Client: How does a small helical binder grip a surface where greasy side chains lie among lysines and arginines? My target is a bacterial RNA-binding S4 domain-containing protein.

Target sequence: MAEELRIDKWLWAVRIFKTRTMAGDACRAGKIKIDGNAVKPSRILKPGDVMSVSIGPLTRTLKVKALIQNRVSAKLVPDSLEDLTPPEEYERIKFMHELNAEHRDRGTGRPTKKDRRIIDRLKGPEED

Starting minibinder: EEYEEEYTEEDEEEFLNNMELSDEFADFYARRLGMPEDEAYMMMGNPKVMLEYMKRDFKEFRREVRRERRRRARQ

A model of the two together, with the target as the first chain:
Amino acid sequence: MAEELRIDKWLWAVRIFKTRTMAGDACRAGKIKIDGNAVKPSRILKPGDVMSVSIGPLTRTLKVKALIQNRVSAKLVPDSLEDLTPPEEYERIKFMHELNAEHRDRGTGRPTKKDRRIIDRLKGPEED
Amino acid sequence: EEYEEEYTEEDEEEFLNNMELSDEFADFYARRLGMPEDEAYMMMGNPKVMLEYMKRDFKEFRREVRRERRRRARQ
Repeated sequence: MAEELRIDKWLWAVRIFKTRTMAGDACRAGKIKIDGNAVKPSRILKPGDVMSVSIGPLTRTLKVKALIQNRVSAKLVPDSLEDLTPPEEYERIKFMHELNAEHRDRGTGRPTKKDRRIIDRLKGPEED
Repeated sequence: EEYEEEYTEEDEEEFLNNMELSDEFADFYARRLGMPEDEAYMMMGNPKVMLEYMKRDFKEFRREVRRERRRRARQ
């Protein structure tokens, strides 16, 4: 049997995206590149392929270690994926978001619908 | 203030093996940090990054789970 694996399935299997549809959408949006070129969701991967994945300001650089057909837990991902992203990239994004969180904690944010639902549950019936 | 509930190796192992819990936590994080959900998810896909944030927020997440359990027990 041919052991061909599409990039959209692999990205889902190693947990880069929650669903294959999201992985395919990212490919079509040009967010995933091999050799500097955007790839189609149907691109067939080989062990050793290196890709970039760009979502917002974060770009991860990933190397294919194994072609797995089924989605695995986070613990098993390193068996199939090597993360080549410079650690500085993660630290830059972390620092940017910590600054934004400080401003939000000082209290101009409105409750979301989920927050309002939680608040309503805490109130409950008046006495019980 | 300096004292937090402990995040154990057992908690870490359970979290890394539980596919649904890690997804739910990434969504929780996106809200608290003001991050788009897809960006938060991709960032949390690095186990070291995920565990740094998990250590900080694990206490609050457990408290919400306990609160929900007590409420259900009163039905």

Consultant: It has to cover the nonpolar groups while leaving the charges access to water or a partner. Every structure and binding outcome we discuss is computed rather than measured.

Client: The first candidate carries R31N, M35S and M42E. Binder R31 has no steady partner, M35 rests on target H97, and M42 sits against target V53, I55, L58 and R60. Is the predicted effect enhancing, neutral or detrimental?

Consultant: Detrimental, with no reliable binding pose. Putting a charge in that largely nonpolar patch is the likeliest cause, though the changes aren't separated.

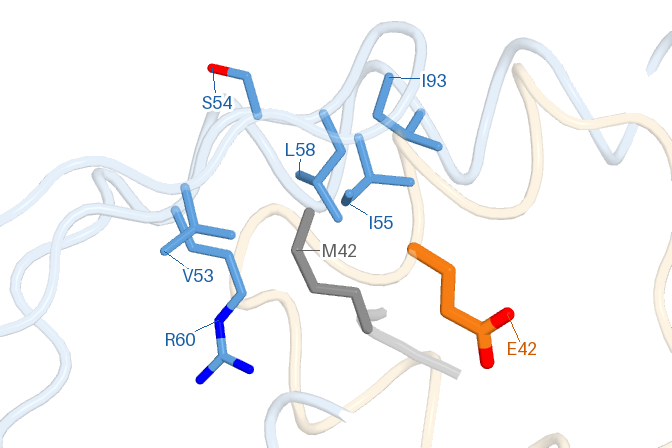
M42E overlaid on the earlier pose near target V53, I55, L58 and R60, with the old side chain gray, the new orange and target residues blue. Each close-up shows one of several predicted models, with close polar atoms joined by dashes; the discussion ignores those that don't recur across predictions.

Client: Binder E52 lies between target E91 and K94, while binder R71 has no steady contact. Is E52Q with R71D expected to bind worse than the running best?

Consultant: No, about the same. Q52 hydrogen-bonds to target E91, so relief from repulsion may offset the lost salt bridge to K94. The starting design stays.

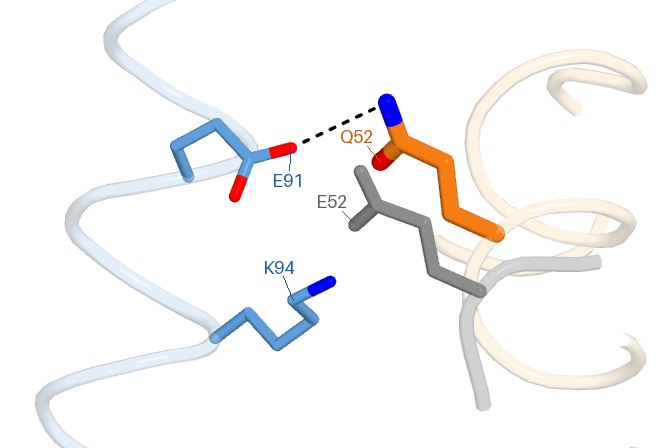
E52Q beside target E91 and K94.

Client: How would binding shift with D23S, R31W and R71L? Of these binder residues, only D23 has partners, bridging to target R15 and R71.

Consultant: It would probably not shift, so none is kept. S23 only grazes target K18, while W31 lies against target R110 and P111. New packing may compensate for lost salt bridges.

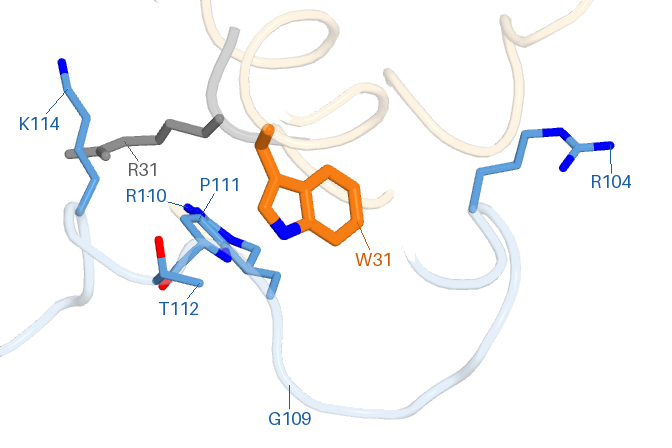
R31W near target R110 and P111.

Client: Binder E13 pairs with target K75, E39 touches target P57 and H97, and G45 grazes target R60. Do E13Q, E39L and G45E give better affinity?

Consultant: No, poorer predicted affinity, and no dependable pose. Glutamate may crowd the space glycine leaves, but lost polar contacts at 13 and 39 could also matter.

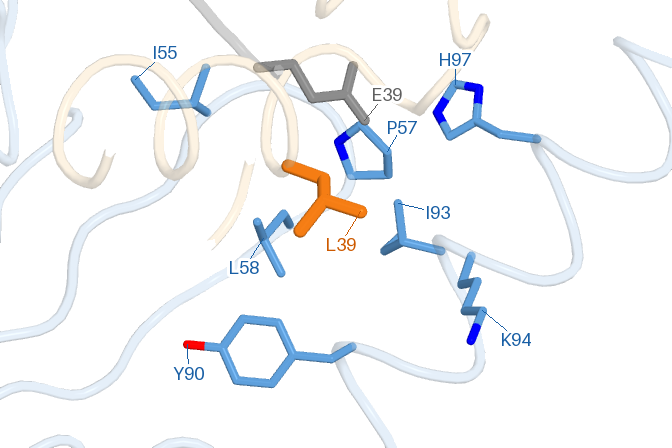
E39L overlaid on the earlier pose near target P57 and H97.

Client: Rate N46S with V49I. Both original binder residues lean on target Y90, and N46, in a loop, also hydrogen-bonds to target D83.

Consultant: Neutral, most likely, and neither is kept. Both replacements still meet Y90. The D83 bond goes, suggesting it is dispensable in this setting.

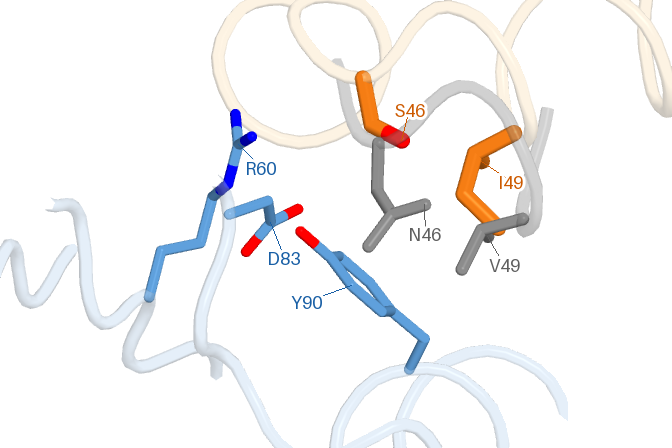
N46S and V49I near target D83 and Y90.

Client: What's the binding outcome of L16K, D23P and E52L? Binder L16 makes backbone hydrogen bonds with target A74 and K75, D23 pairs with target R15 and R71, and E52 with target K94.

Consultant: A predicted reduction, without a settled pose. Proline lacks the backbone hydrogen a helix uses and may distort helix 2, although the other changes could contribute.

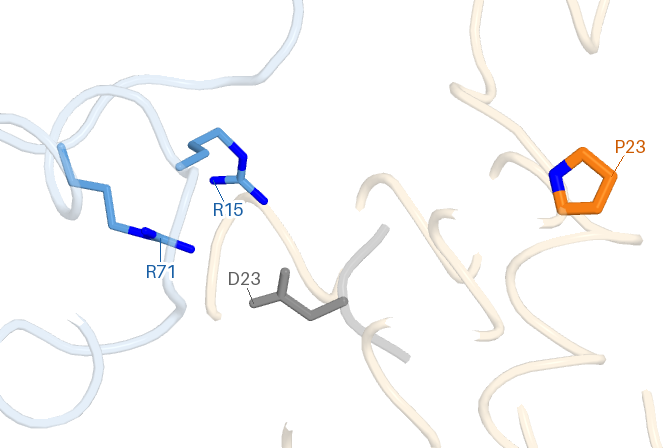
D23P overlaid on the earlier pose near target R15 and R71.

Client: Classify R31M, E39W and N46L. Binder R31 is unengaged, E39 meets target P57 and H97, and N46 meets target D83 and Y90.

Consultant: Detrimental in the prediction, with the binder's placement uncertain. Two hydrogen-bonding side chains become greasy ones, which may strand their partners. Both candidates with a hydrophobic residue at 39 fare worse, though neither isolates it.

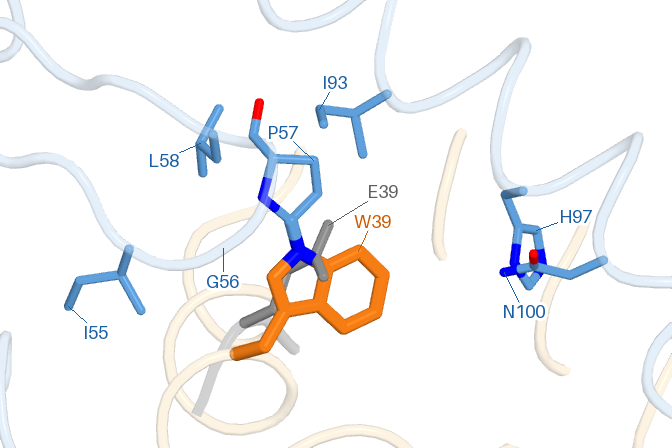
E39W near target P57 and H97.

Client: In helix 3, binder D38 touches target I55, and M42 occupies the target's V53, I55, L58 and R60 patch. Is D38E with M42L a worse binder?

Consultant: No, it is predicted to be better, and becomes the running best. E38 keeps I55 and gains a salt bridge to target K31, plausibly through its extra reach. L42 preserves methionine's contacts. The pose shifts, and either change could be responsible.

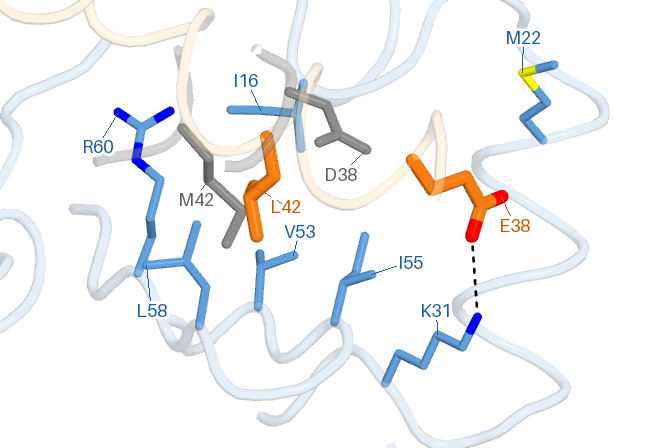
M42L and D38E near target K31, V53, I55, L58 and R60.

Client: How would binding move with D23P and E37L? Binder D23 pairs with target R15 and R71, and E37 now pairs with target K18.

Consultant: It would likely weaken greatly, and no trustworthy pose emerges. Proline again may disturb helix 2, while two acids facing basic residues disappear together.

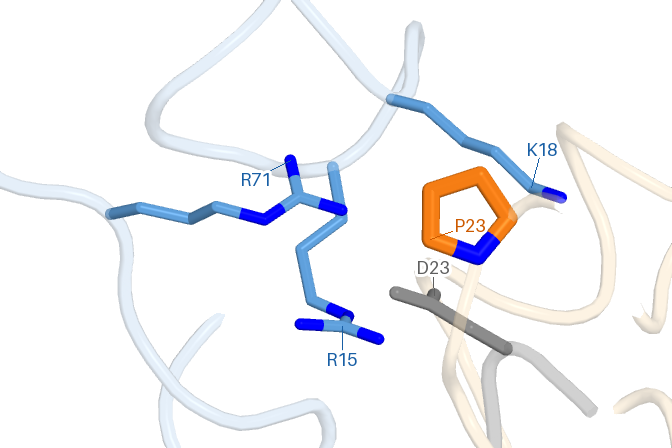
D23P overlaid on the earlier pose near target R15, K18 and R71.

Client: Do L33F, E37K and E52Q improve affinity? Binder L33 lies against target H97 and A101, while E37 and E52 pair with target K18 and K94 respectively.

Consultant: No, modelled affinity is far poorer, with no clear placement. Lysine at 37 may repel target K18, and phenylalanine may be too bulky at 33. E52Q is less suspect, having appeared in a neutral candidate.

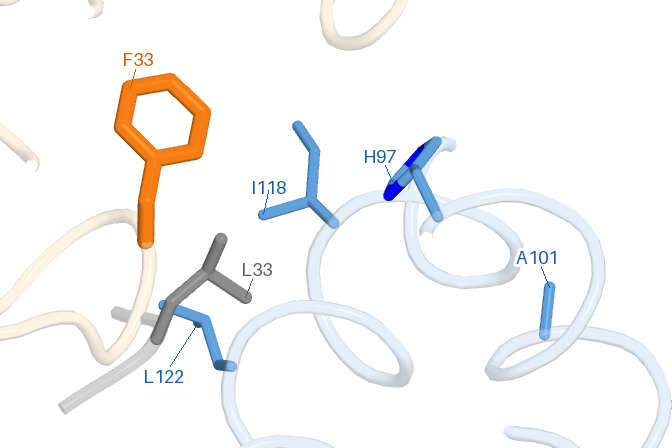
L33F near target H97 and A101.

Client: Rate M19E with R32K. Binder M19 touches target R15, R71, V72 and S73, and R32 brushes target A101.

Consultant: Most likely neutral, so the running best stands. E19 gives up target R71 and V72 but forms a salt bridge to R15, perhaps an even trade. K32 makes a backbone hydrogen bond to target R104.

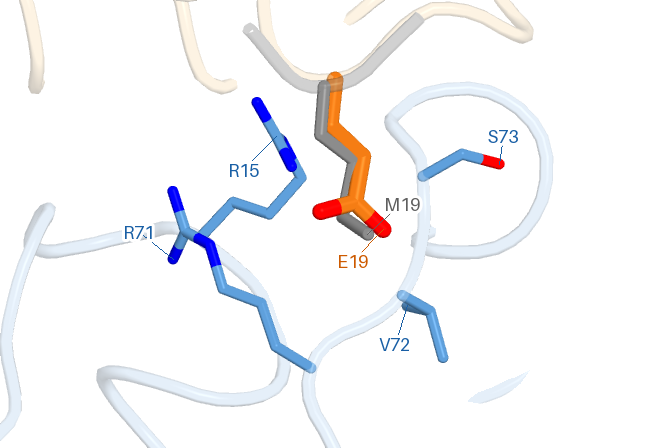
M19E near target R15, R71, V72 and S73.

Client: What comes of M19Y with R56N? Binder M19 has those same partners, and R56 pairs with target E98.

Consultant: No meaningful shift is predicted, and neither is kept. Y19 retains target V72, S73 and the backbone bond to R15, while N56 has no steady partner. The contacts don't explain why losing the salt bridge costs so little.

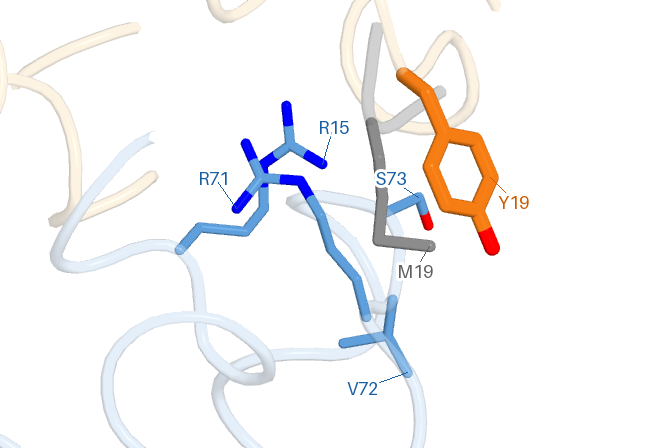
M19Y near target R15, V72 and S73, with the old binder overlaid on the new pose.

Client: How would you classify E6R with E37D? Binder E6 is a loop residue without a steady contact, and E37 pairs with target K18.

Consultant: Neutral by prediction, so neither carries forward. R6 finds no partner, and the shorter D37 loses K18. Losing that bridge alone therefore seems insufficient to explain the earlier setbacks involving position 37.

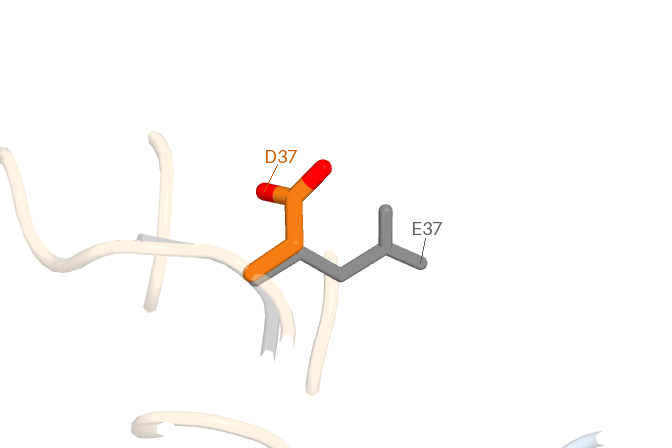
E37D with the old binder overlaid on the new pose and no target residue close enough to draw.

Client: Binder L33 rests on target H97 and A101, and G45 skims target R15 and R60. Does L33M with G45S bind worse?

Consultant: No, it is expected to bind better, and both join the running best. M33 keeps H97, while S45 touches target I16 and hydrogen-bonds to R60. Serine may fill a small gap with a useful hydroxyl, though methionine and the shifted pose could share the credit.

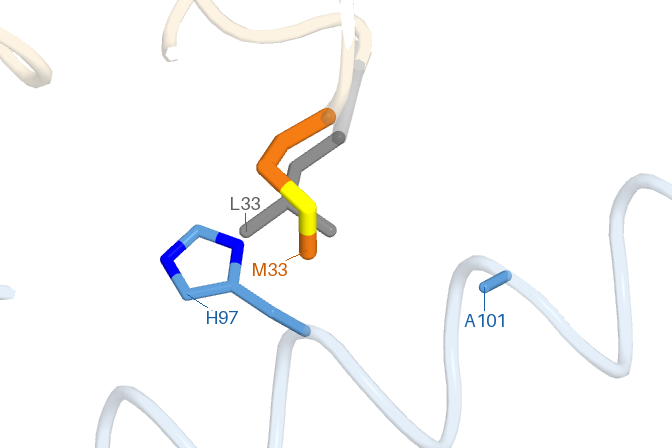
L33M beside target H97 and A101.

Client: How would binding respond to E13R, L42M and Y53M? Binder E13 pairs with target K75, L42 fills the nonpolar patch, and Y53 lies along target K94.

Consultant: It would likely weaken. R13 loses its partner, whereas M42 keeps the patch and adds target I16, and M53 still meets K94. That points tentatively to the charge reversal at 13.

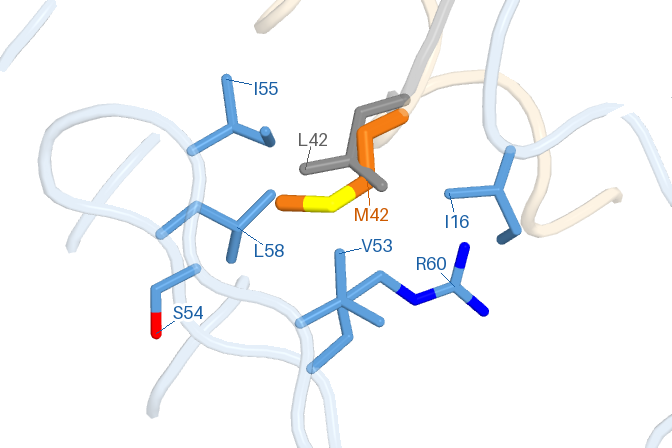
L42M among target I16, V53, I55, L58 and R60.

Client: Do M19P, L42M and S45Y raise affinity? Binder M19 has a backbone bond to target R15 and touches R71 through S73, L42 fills the patch, and S45 meets target I16 and R60.

Consultant: No, computed affinity is far poorer, with no credible pose. Tyrosine may overfill position 45, as suspected for glutamate, and proline may disrupt the backbone at 19.

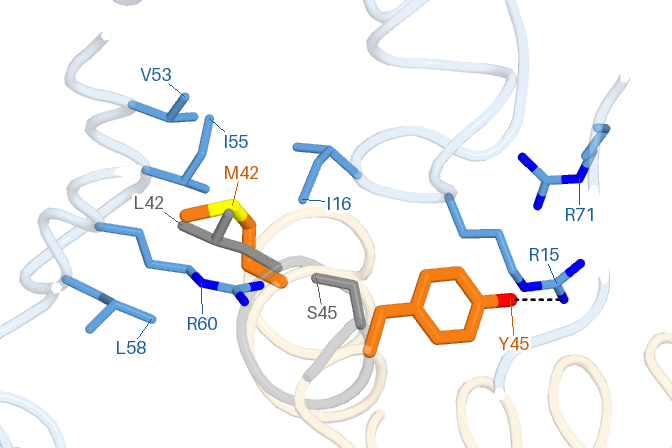
L42M and S45Y near target I16, V53, L58 and R60.

Client: Rate S22Q, M43F and Y53F. Binder S22 now only grazes target R15 and A74, M43 touches target L58, I93 and K94, and Y53 also touches K94.

Consultant: Beneficial, most likely, and all three carry forward. Q22 hydrogen-bonds to target R15 and the backbone of A74. F43 adds target Y90 and H97, and F53 keeps K94. Longer reach at 22 and a broad ring at 43 may outweigh the backbone bonds lost at binder L16, M19 and L42.

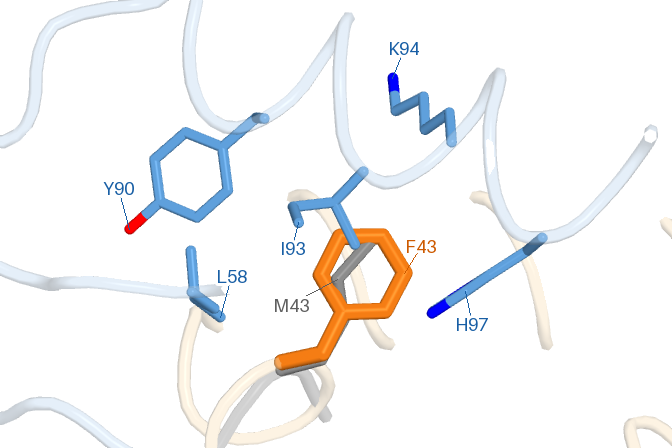
M43F among target L58, Y90, I93, K94 and H97, with the old binder overlaid on the new pose.

Client: What's the outcome of R32K with F53Y? Binder R32 now makes a backbone hydrogen bond to target R104, and F53 rests on target K94.

Consultant: A predicted improvement, giving a new running best. K32 only brushes R104, the restored Y53 still meets K94, and binder S45 gains a backbone bond to target R60. The contacts at the changed positions don't explain the gain.

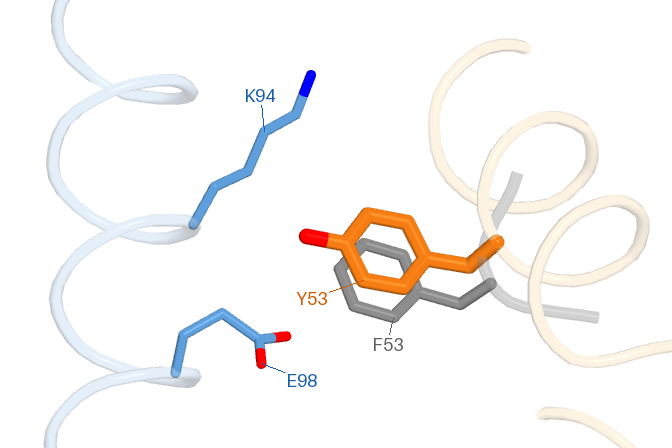
F53Y near target K94 and E98.

Client: Is N17K with M35T enhancing, neutral or detrimental? Binder N17 grazes target K75, and M35 sits on target H97.

Consultant: Neutral, as modelled, and neither is kept. K17 skims target S73 and T35 still meets H97, suggesting that a smaller side chain can serve in this loop.

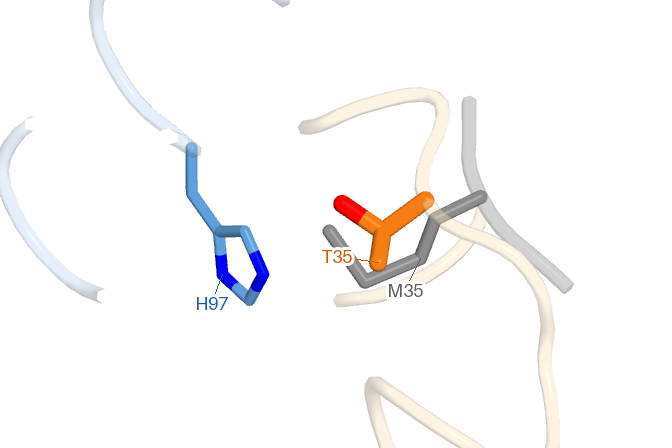
M35T beside target H97.

Client: Which design comes out best overall?

Consultant: The one carrying S22Q, R32K, L33M, D38E, M42L, M43F and G45S. It is predicted to bind far better than the start, with a confidently modelled interface.

Final sequence: EEYEEEYTEEDEEEFLNNMELQDEFADFYARKMGMPEEEAYLFMSNPKVMLEYMKRDFKEFRREVRRERRRRARQ

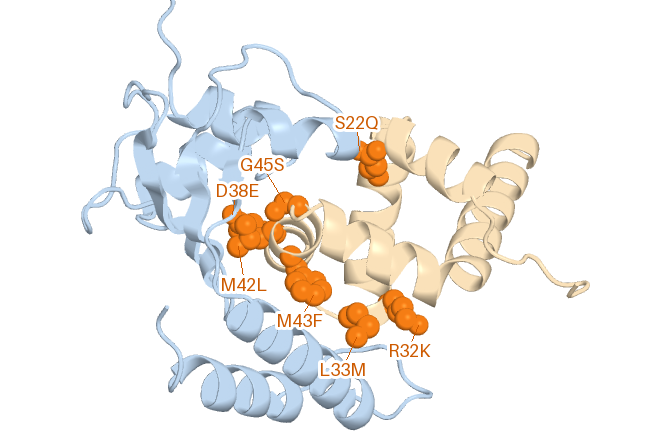
The final complex, with the target pale blue, the binder pale orange and side chains that differ from the start as orange spheres.

Client: So what does this target want from a binder?

Consultant: The predictions favor a nonpolar core on helix 3. Binder Y41 covers target I16, F17 and K18, L42 sits against target V53, I55 and L58, and F43 spreads its ring over target L58, Y90, I93, K94 and H97. On the flanks, binder M19 meets target V72, M33 meets target H97, and Y53 meets target K94.

Beside that core, they favor polar side chains of suitable size: a small serine at 45 for target R60, and a longer glutamine at 22 for the backbone of target A74. Acids line the rim, with binder E13 facing target K75, D23 facing target R15 and R71, D27 and E37 facing target K18, and E38 reaching target K31. Some of these bridges can go without an evident cost.

They lean against charge at 42, large residues at 45, proline at 19 or 23, hydrophobic replacements at 39, and positive charge at 13 or 37. Each of those comes bundled with other changes, so these cautions are inferences.